Researcher: The target is the CRISPR type III-B/RAMP module-associated protein Cmr5.

Target sequence: MTSYGRSEDEWITLTEAGQEFLVERARLARTTSYTELNTTLVRRTGLPGFDFGREADRAAMGQLLYRVVAANRPQTKLMISALVIYLNGNDAGSGFYALAQQLGELPQRATATAKEEFWIGQVKALYAYYGKAGAKPGR

Starting binder sequence: MKEKYKKIISENFDEEDLEFLIDVLMEIGFDENKKEEIKEYLKEHREIFKEVLENNPLAALAIILDIYLMPPEEKKEFLKEEEEFLKEENEENQ

Backbone model:
Amino acid sequence: MTSYGRSEDEWITLTEAGQEFLVERARLARTTSYTELNTTLVRRTGLPGFDFGREADRAAMGQLLYRVVAANRPQTKLMISALVIYLNGNDAGSGFYALAQQLGELPQRATATAKEEFWIGQVKALYAYYGKAGAKPGR
Amino acid sequence: MKEKYKKIISENFDEEDLEFLIDVLMEIGFDENKKEEIKEYLKEHREIFKEVLENNPLAALAIILDIYLMPPEEKKEFLKEEEEFLKEENEENQ
């Protein structure tokens, strides 16, 4: 089993910080990018960042988002990783949809339209969930 | 589902395993027009992908492929942002 050079304690720290950051973004009704998430985790935890030029680190980010969703989903019933997007596409990407399918939230043969509607639904539901529970910054 | 294909792949990562993985990726929604490109990429990095599939959700492989398959302009910008991040870490460590 690979930990991508990280201890379980480091994974726990990153997962907690990742969830906290994504909750903050949900409260602001904002998405985030993979790069911004990565940078924020380094700043807040002091742990080494992910090098997206390396396949292993791309996989490790997938593992991180899986852990964050697993920690958050029992409470919200939502996939908070919906907020992490690729900026040029303004889209959560195939990793999000693959995870949704593995969790049973999306059918294996979902159409492109069904995927987009699912993603938008998750984002809106997250904004509603955390908007009720937290203070919003100015508009 | 992930447990099934993880077992198959880890025991024997041959041409049949690769075809099975490709079929799964197409069902996830990767572009069928890029099927051969993905197949060649997986062959070229077989050891990495075997380890990923043994130890991680399929979503992890999907993120690898999302970045690999980015349109050239988008990929350049994405990795440029990552490169800037790495430079800042290096300056802190110097």

Modeller: All structures and outcomes here are computed predictions rather than measurements, and real binding may differ.

Researcher: The first mutant is I28->V/D66->E. Binder I28 touches target A98 and K115, while D66, in helix 4, lies against target Y86 and hydrogen-bonds to S94 and G95. What happens?

Modeller: It ranks worse than the start, with no reliable binding pose. Glutamate may be too long for aspartate's hydrogen bonds, though the smaller valine could also contribute.

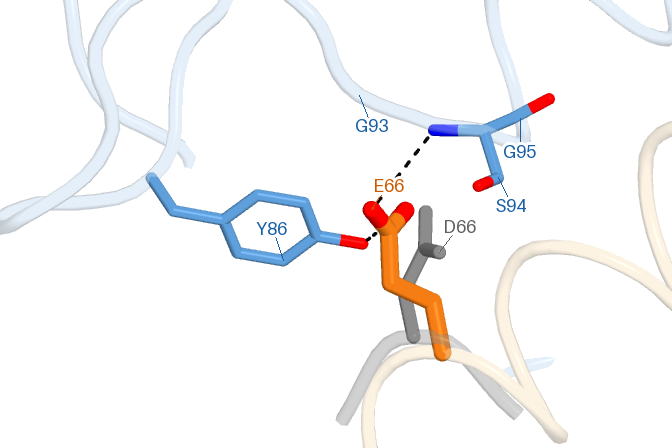
D66->E, with the old side chain gray, the new one orange, and target Y86, S94 and G95 blue. These views use one predicted model apiece and draw its polar contacts as dashes; the text goes by what most predictions agree on, which may be fewer bonds.

Researcher: Binder I67, also in helix 4, rests against target R58. What does I67->Q do?

Modeller: Predicted affinity falls, and the binder's placement becomes uncertain. Polar glutamine probably suits the hydrocarbon part of the arginine less well.

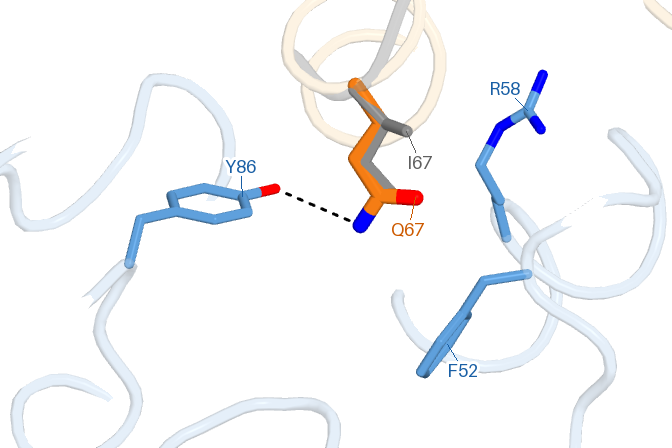
I67->Q beside target F52, R58 and Y86.

Researcher: Binder I63 meets target R58 one helical turn earlier. How does I63->Y fare?

Modeller: It is predicted to bind more weakly. No dependable pose emerges, but the tyrosine ring may be too bulky here.

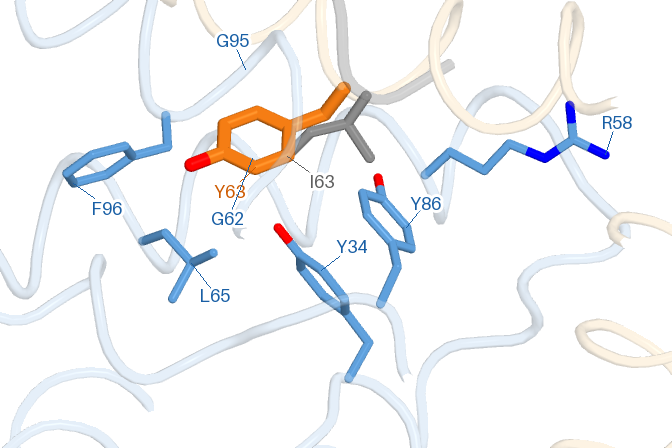
I63->Y among target Y34, R58, G62 and Y86.

Researcher: What about I28->D/I64->K? Binder I28, in helix 2, sits on target A98, and I64, in helix 4, on target E55, R58 and A59.

Modeller: This ranks far worse, without a settled pose. Burying charges in place of hydrophobic side chains is probably costly, although the two effects cannot be separated.

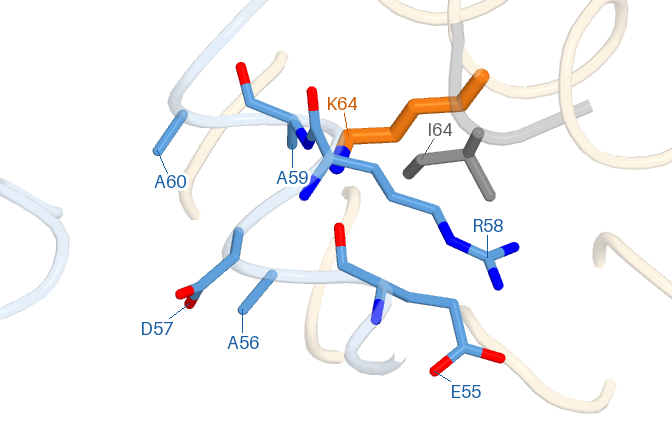
I64->K laid onto the earlier pose, near target E55, R58 and A59.

Researcher: And F85->Y/L86->I in helix 5? Binder F85 contacts target T39 and V42, while L86 has no consistent partner.

Modeller: Predicted binding is essentially unchanged, so the start remains the running best. Y85 only grazes target T39, and I86 makes no lasting contact, suggesting a tolerant edge of the interface.

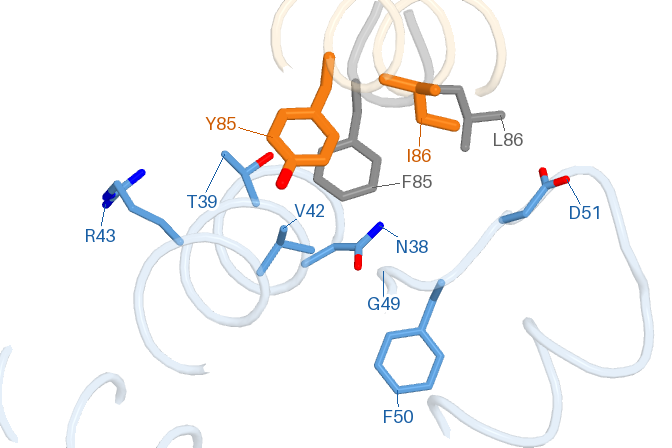
F85->Y/L86->I with target T39, V42 and R43.

Researcher: In E27->D/F49->L, binder E27 in helix 2 starts with a salt bridge to target R109, and F49 in helix 3 has no regular contact. What follows?

Modeller: Predicted affinity rises, and this becomes the running best. D27 lies against target Q108 and R109, hydrogen-bonds to the R109 backbone, and bonds through its own backbone to target K115. Binder I28 gains target S94, though D66 loses its bond to target G95. The shorter acid may seat helix 2 more closely, but L49 could share the credit.

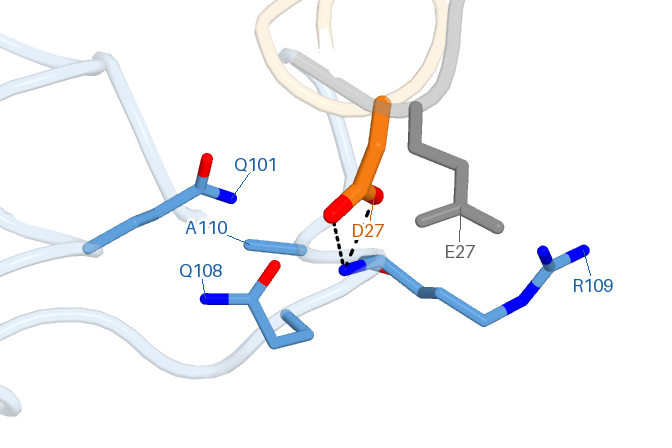
E27->D beside target Q101, Q108 and R109.

Researcher: Binder D66 now hydrogen-bonds to target Y86 and S94, and E82 in helix 5 touches target T35. What does D66->K/E82->F give?

Modeller: Predicted binding is greatly reduced, with no trustworthy pose. Lysine cannot accept hydrogen bonds as aspartate does, a plausible cause, though the new phenylalanine may matter too.

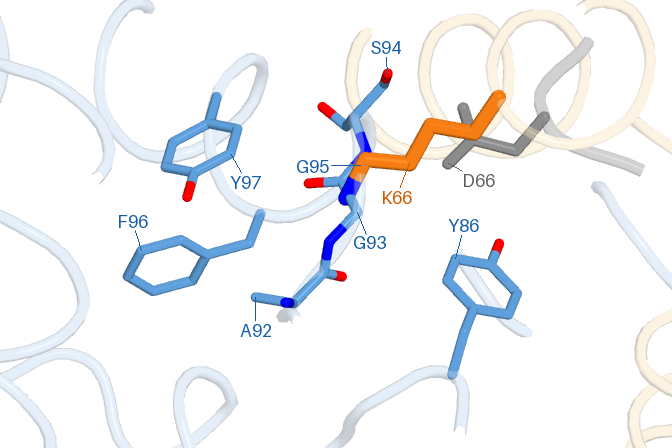
D66->K laid onto the earlier pose, near target Y86, S94 and G95.

Researcher: How about I67->F/Y68->W? Binder I67 leans on target R58, which neighbouring Y68 only brushes.

Modeller: It is predicted to bind far worse and cannot be placed reliably. The larger rings may crowd helix 4 away from the target.

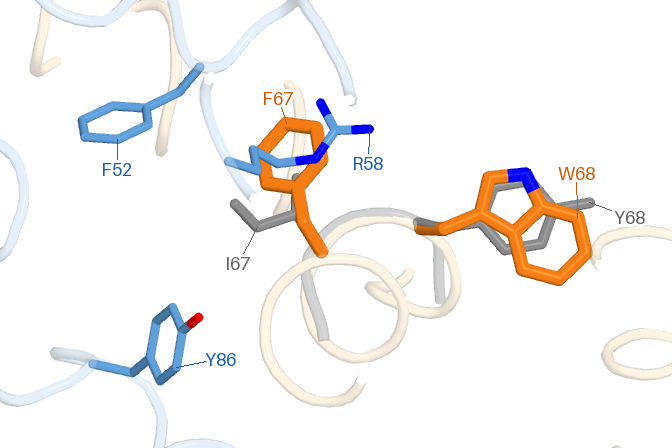
I67->F/Y68->W near target F52, R58 and Y86.

Researcher: Binder F30, in a loop, touches target S94, and F78 in helix 5 meets target Y34, F52 and Y86 in the starting complex. What of F30->K/F78->Y?

Modeller: Predicted affinity falls sharply, leaving no clear pose. Lysine may sacrifice nonpolar packing, or the added hydroxyl may fit poorly in the aromatic cluster.

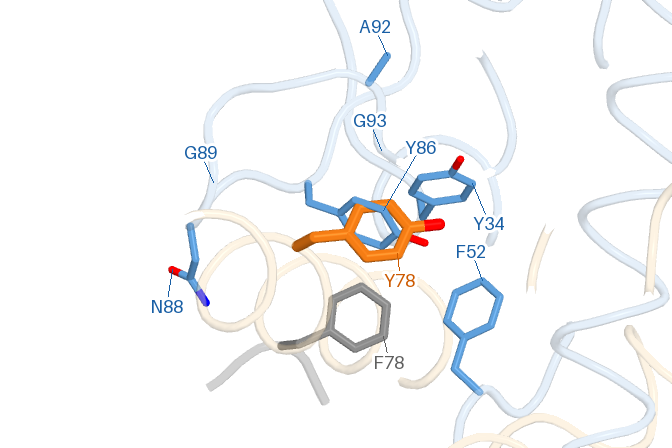
F78->Y laid onto the earlier pose, among target Y34, F52 and Y86.

Researcher: And E51->D/D66->F? Binder E51 in helix 3 touches target Y4, while D66 bonds to target Y86 and S94.

Modeller: The mutant ranks far worse, and its placement is unresolved. Phenylalanine cannot supply aspartate's hydrogen bonds. All three D66 replacements suggest a need for a short acid, although each comes with another mutation.

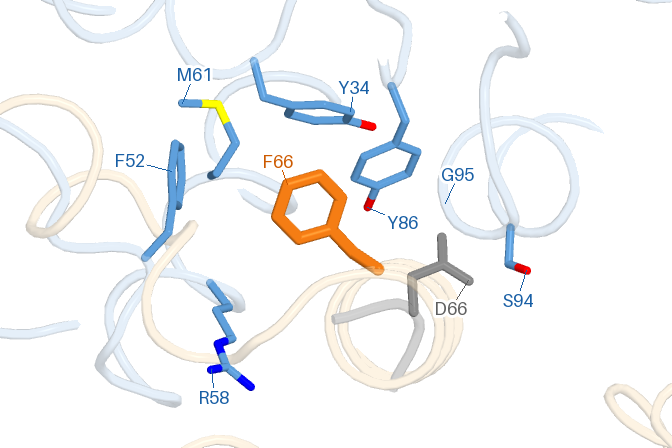
D66->F laid onto the earlier pose, near target Y34, Y86 and S94.

Researcher: In helix 5, binder E74 skims target N88, and E89 forms a salt bridge with target R43. What does E74->Y/E89->R do?

Modeller: It ranks about the same and is not kept. Y74 rests on target N88 and R89 on target V42. Binder H45 gains a hydrogen bond to target E55, while the salt bridge and D66's bond to target Y86 disappear. Gains and losses may cancel.

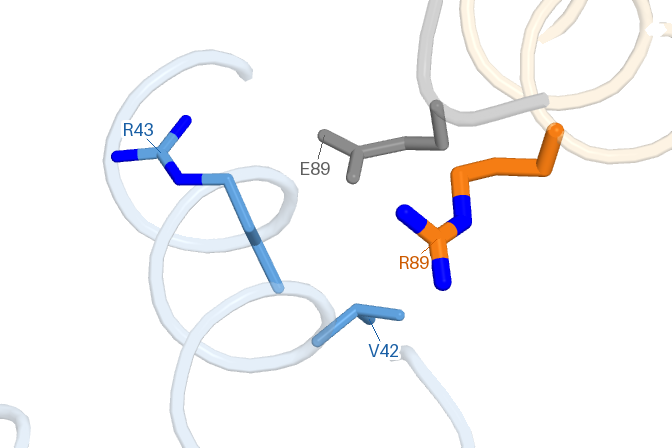
E89->R near target V42 and R43, with the old binder laid onto the new pose.

Researcher: Binder I64 lies against target R58 and A59. What happens with I64->S alone?

Modeller: It is predicted to bind much more weakly, with no convincing pose. Together with the lysine mutant, this suggests the position needs hydrophobic bulk.

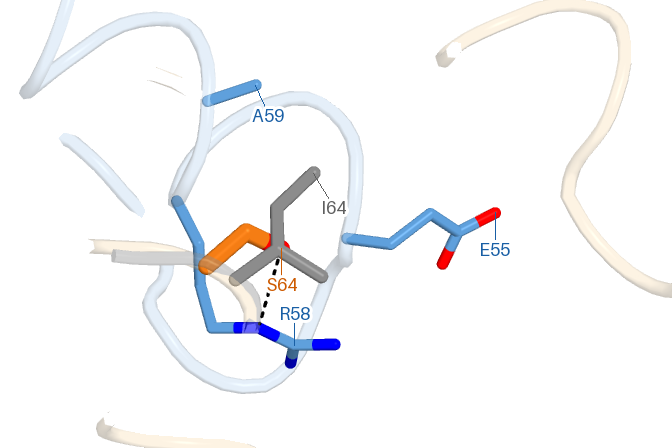
I64->S beside target E55, R58 and A59.

Researcher: What about A60->V/E77->S? Binder A60 in helix 4 contacts target A59, and E77 in helix 5 just reaches target N88.

Modeller: Predicted binding is strongly reduced, and the pose is uncertain. Branched valine may not fit where the helices meet, though an effect of S77 cannot be excluded.

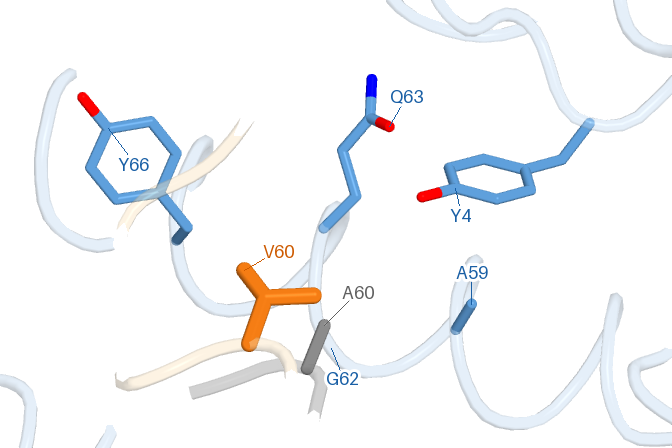
A60->V facing target A59, G62 and Q63.

Researcher: How does I67->L fare, at the binder's contact with target R58?

Modeller: It ranks far worse, again without a reliable pose. Leucine is similar in size and hydrophobicity, so isoleucine's branching near the backbone probably matters. Glutamine and phenylalanine lack that shape too.

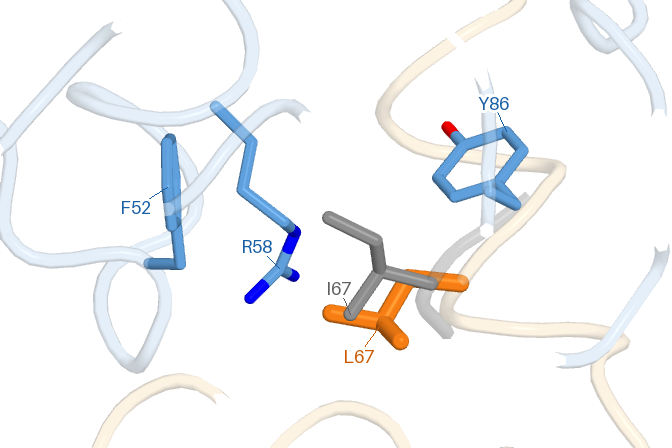
I67->L beside target F52, R58 and Y86.

Researcher: Binder P57, in the loop before helix 4, has no persistent target contact in the running best. What does P57->N do?

Modeller: Predicted affinity rises greatly, making this the running best. N57 only brushes target Y4 and Q63, which hardly explains the gain. Elsewhere, binder D27, N55 and the N56 backbone gain hydrogen bonds to target Q101, T2 and Q102 respectively, while E81 loses its packing against target T35. Removing proline's constraint may let the loop settle more favourably.

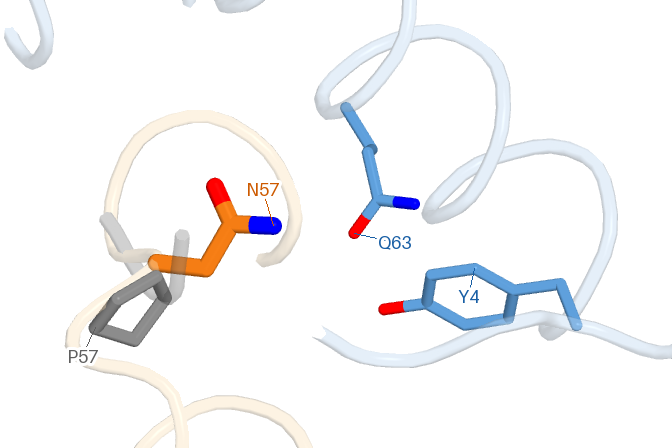
P57->N near target Y4 and Q63.

Researcher: And I48->S/A60->S? Binder I48 in helix 3 lightly touches target E55 and A56, and A60 sits on target A59.

Modeller: This is predicted to bind more tightly and is carried forward. S48 hydrogen-bonds to target E55, against which binder L49 and I64 now pack, while Y41 stops doing so. S60 keeps its contact with target A59 and bonds to that backbone. Serine may be small enough to fit where valine seems not to, but either mutation could drive the gain.

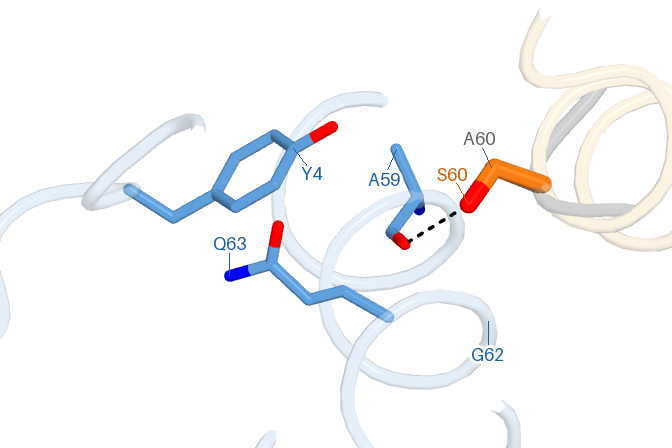
A60->S facing target A59, G62 and Q63.

Researcher: What about L79->E/E82->K in helix 5? Binder L79 touches target F52 and G53. E82 hydrogen-bonds to target N38 and the F52 backbone, close to the like-charged D51.

Modeller: Predicted binding is about unchanged, and the running best stays. E79 has no steady partner and K82 moves to target T39, while binder I64, I67 and F85 gain contacts with target R58, Y86 and E36 respectively. These, with relief of the charge repulsion, may offset the losses.

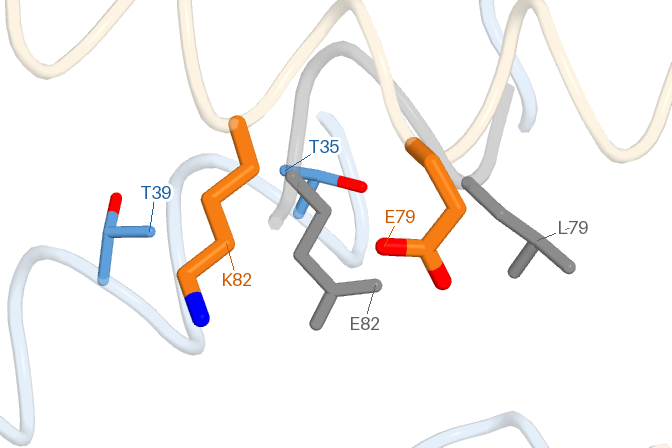
L79->E/E82->K with target T35 and T39, the old binder laid onto the new pose.

Researcher: Which design is best overall?

Modeller: The one carrying E27->D/I48->S/F49->L/P57->N/A60->S. It ranks far better than the start, and its interface is predicted with confidence.

Its sequence is: MKEKYKKIISENFDEEDLEFLIDVLMDIGFDENKKEEIKEYLKEHRESLKEVLENNNLASLAIILDIYLMPPEEKKEFLKEEEEFLKEENEENQ

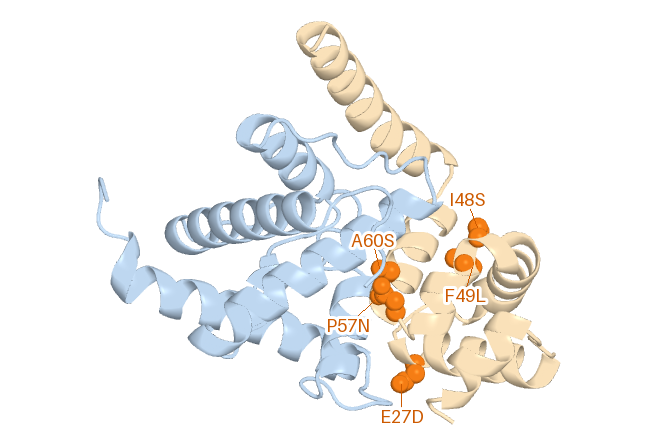
The final complex, with the target pale blue, the binder pale orange, and side chains that differ from the start as orange spheres.

Researcher: What does this target want from a binder?

Modeller: The predictions favour a closely fitted helix 4, with isoleucines at binder positions 63, 64 and 67 around target R58, each supported by a single mutation. They also favour asparagine over proline at 57, in the preceding loop.

Paired mutations give less certain support for aspartate at 66 bonding to target S94, aspartate at 27 beside target R109, a small residue such as serine at 60 against target A59, and serine at 48 bonding to target E55. They likewise suggest keeping binder I28 and F30 as hydrophobic contacts near target S94, and F78 against target F52 and Y86.

Helix 5 appears more tolerant at 74, 79, 82, 85, 86 and 89. On helix 4, the predictions argue against larger rings, polar replacements for the isoleucines, losing the short acid, and even the modest change of shape from isoleucine to leucine at 67.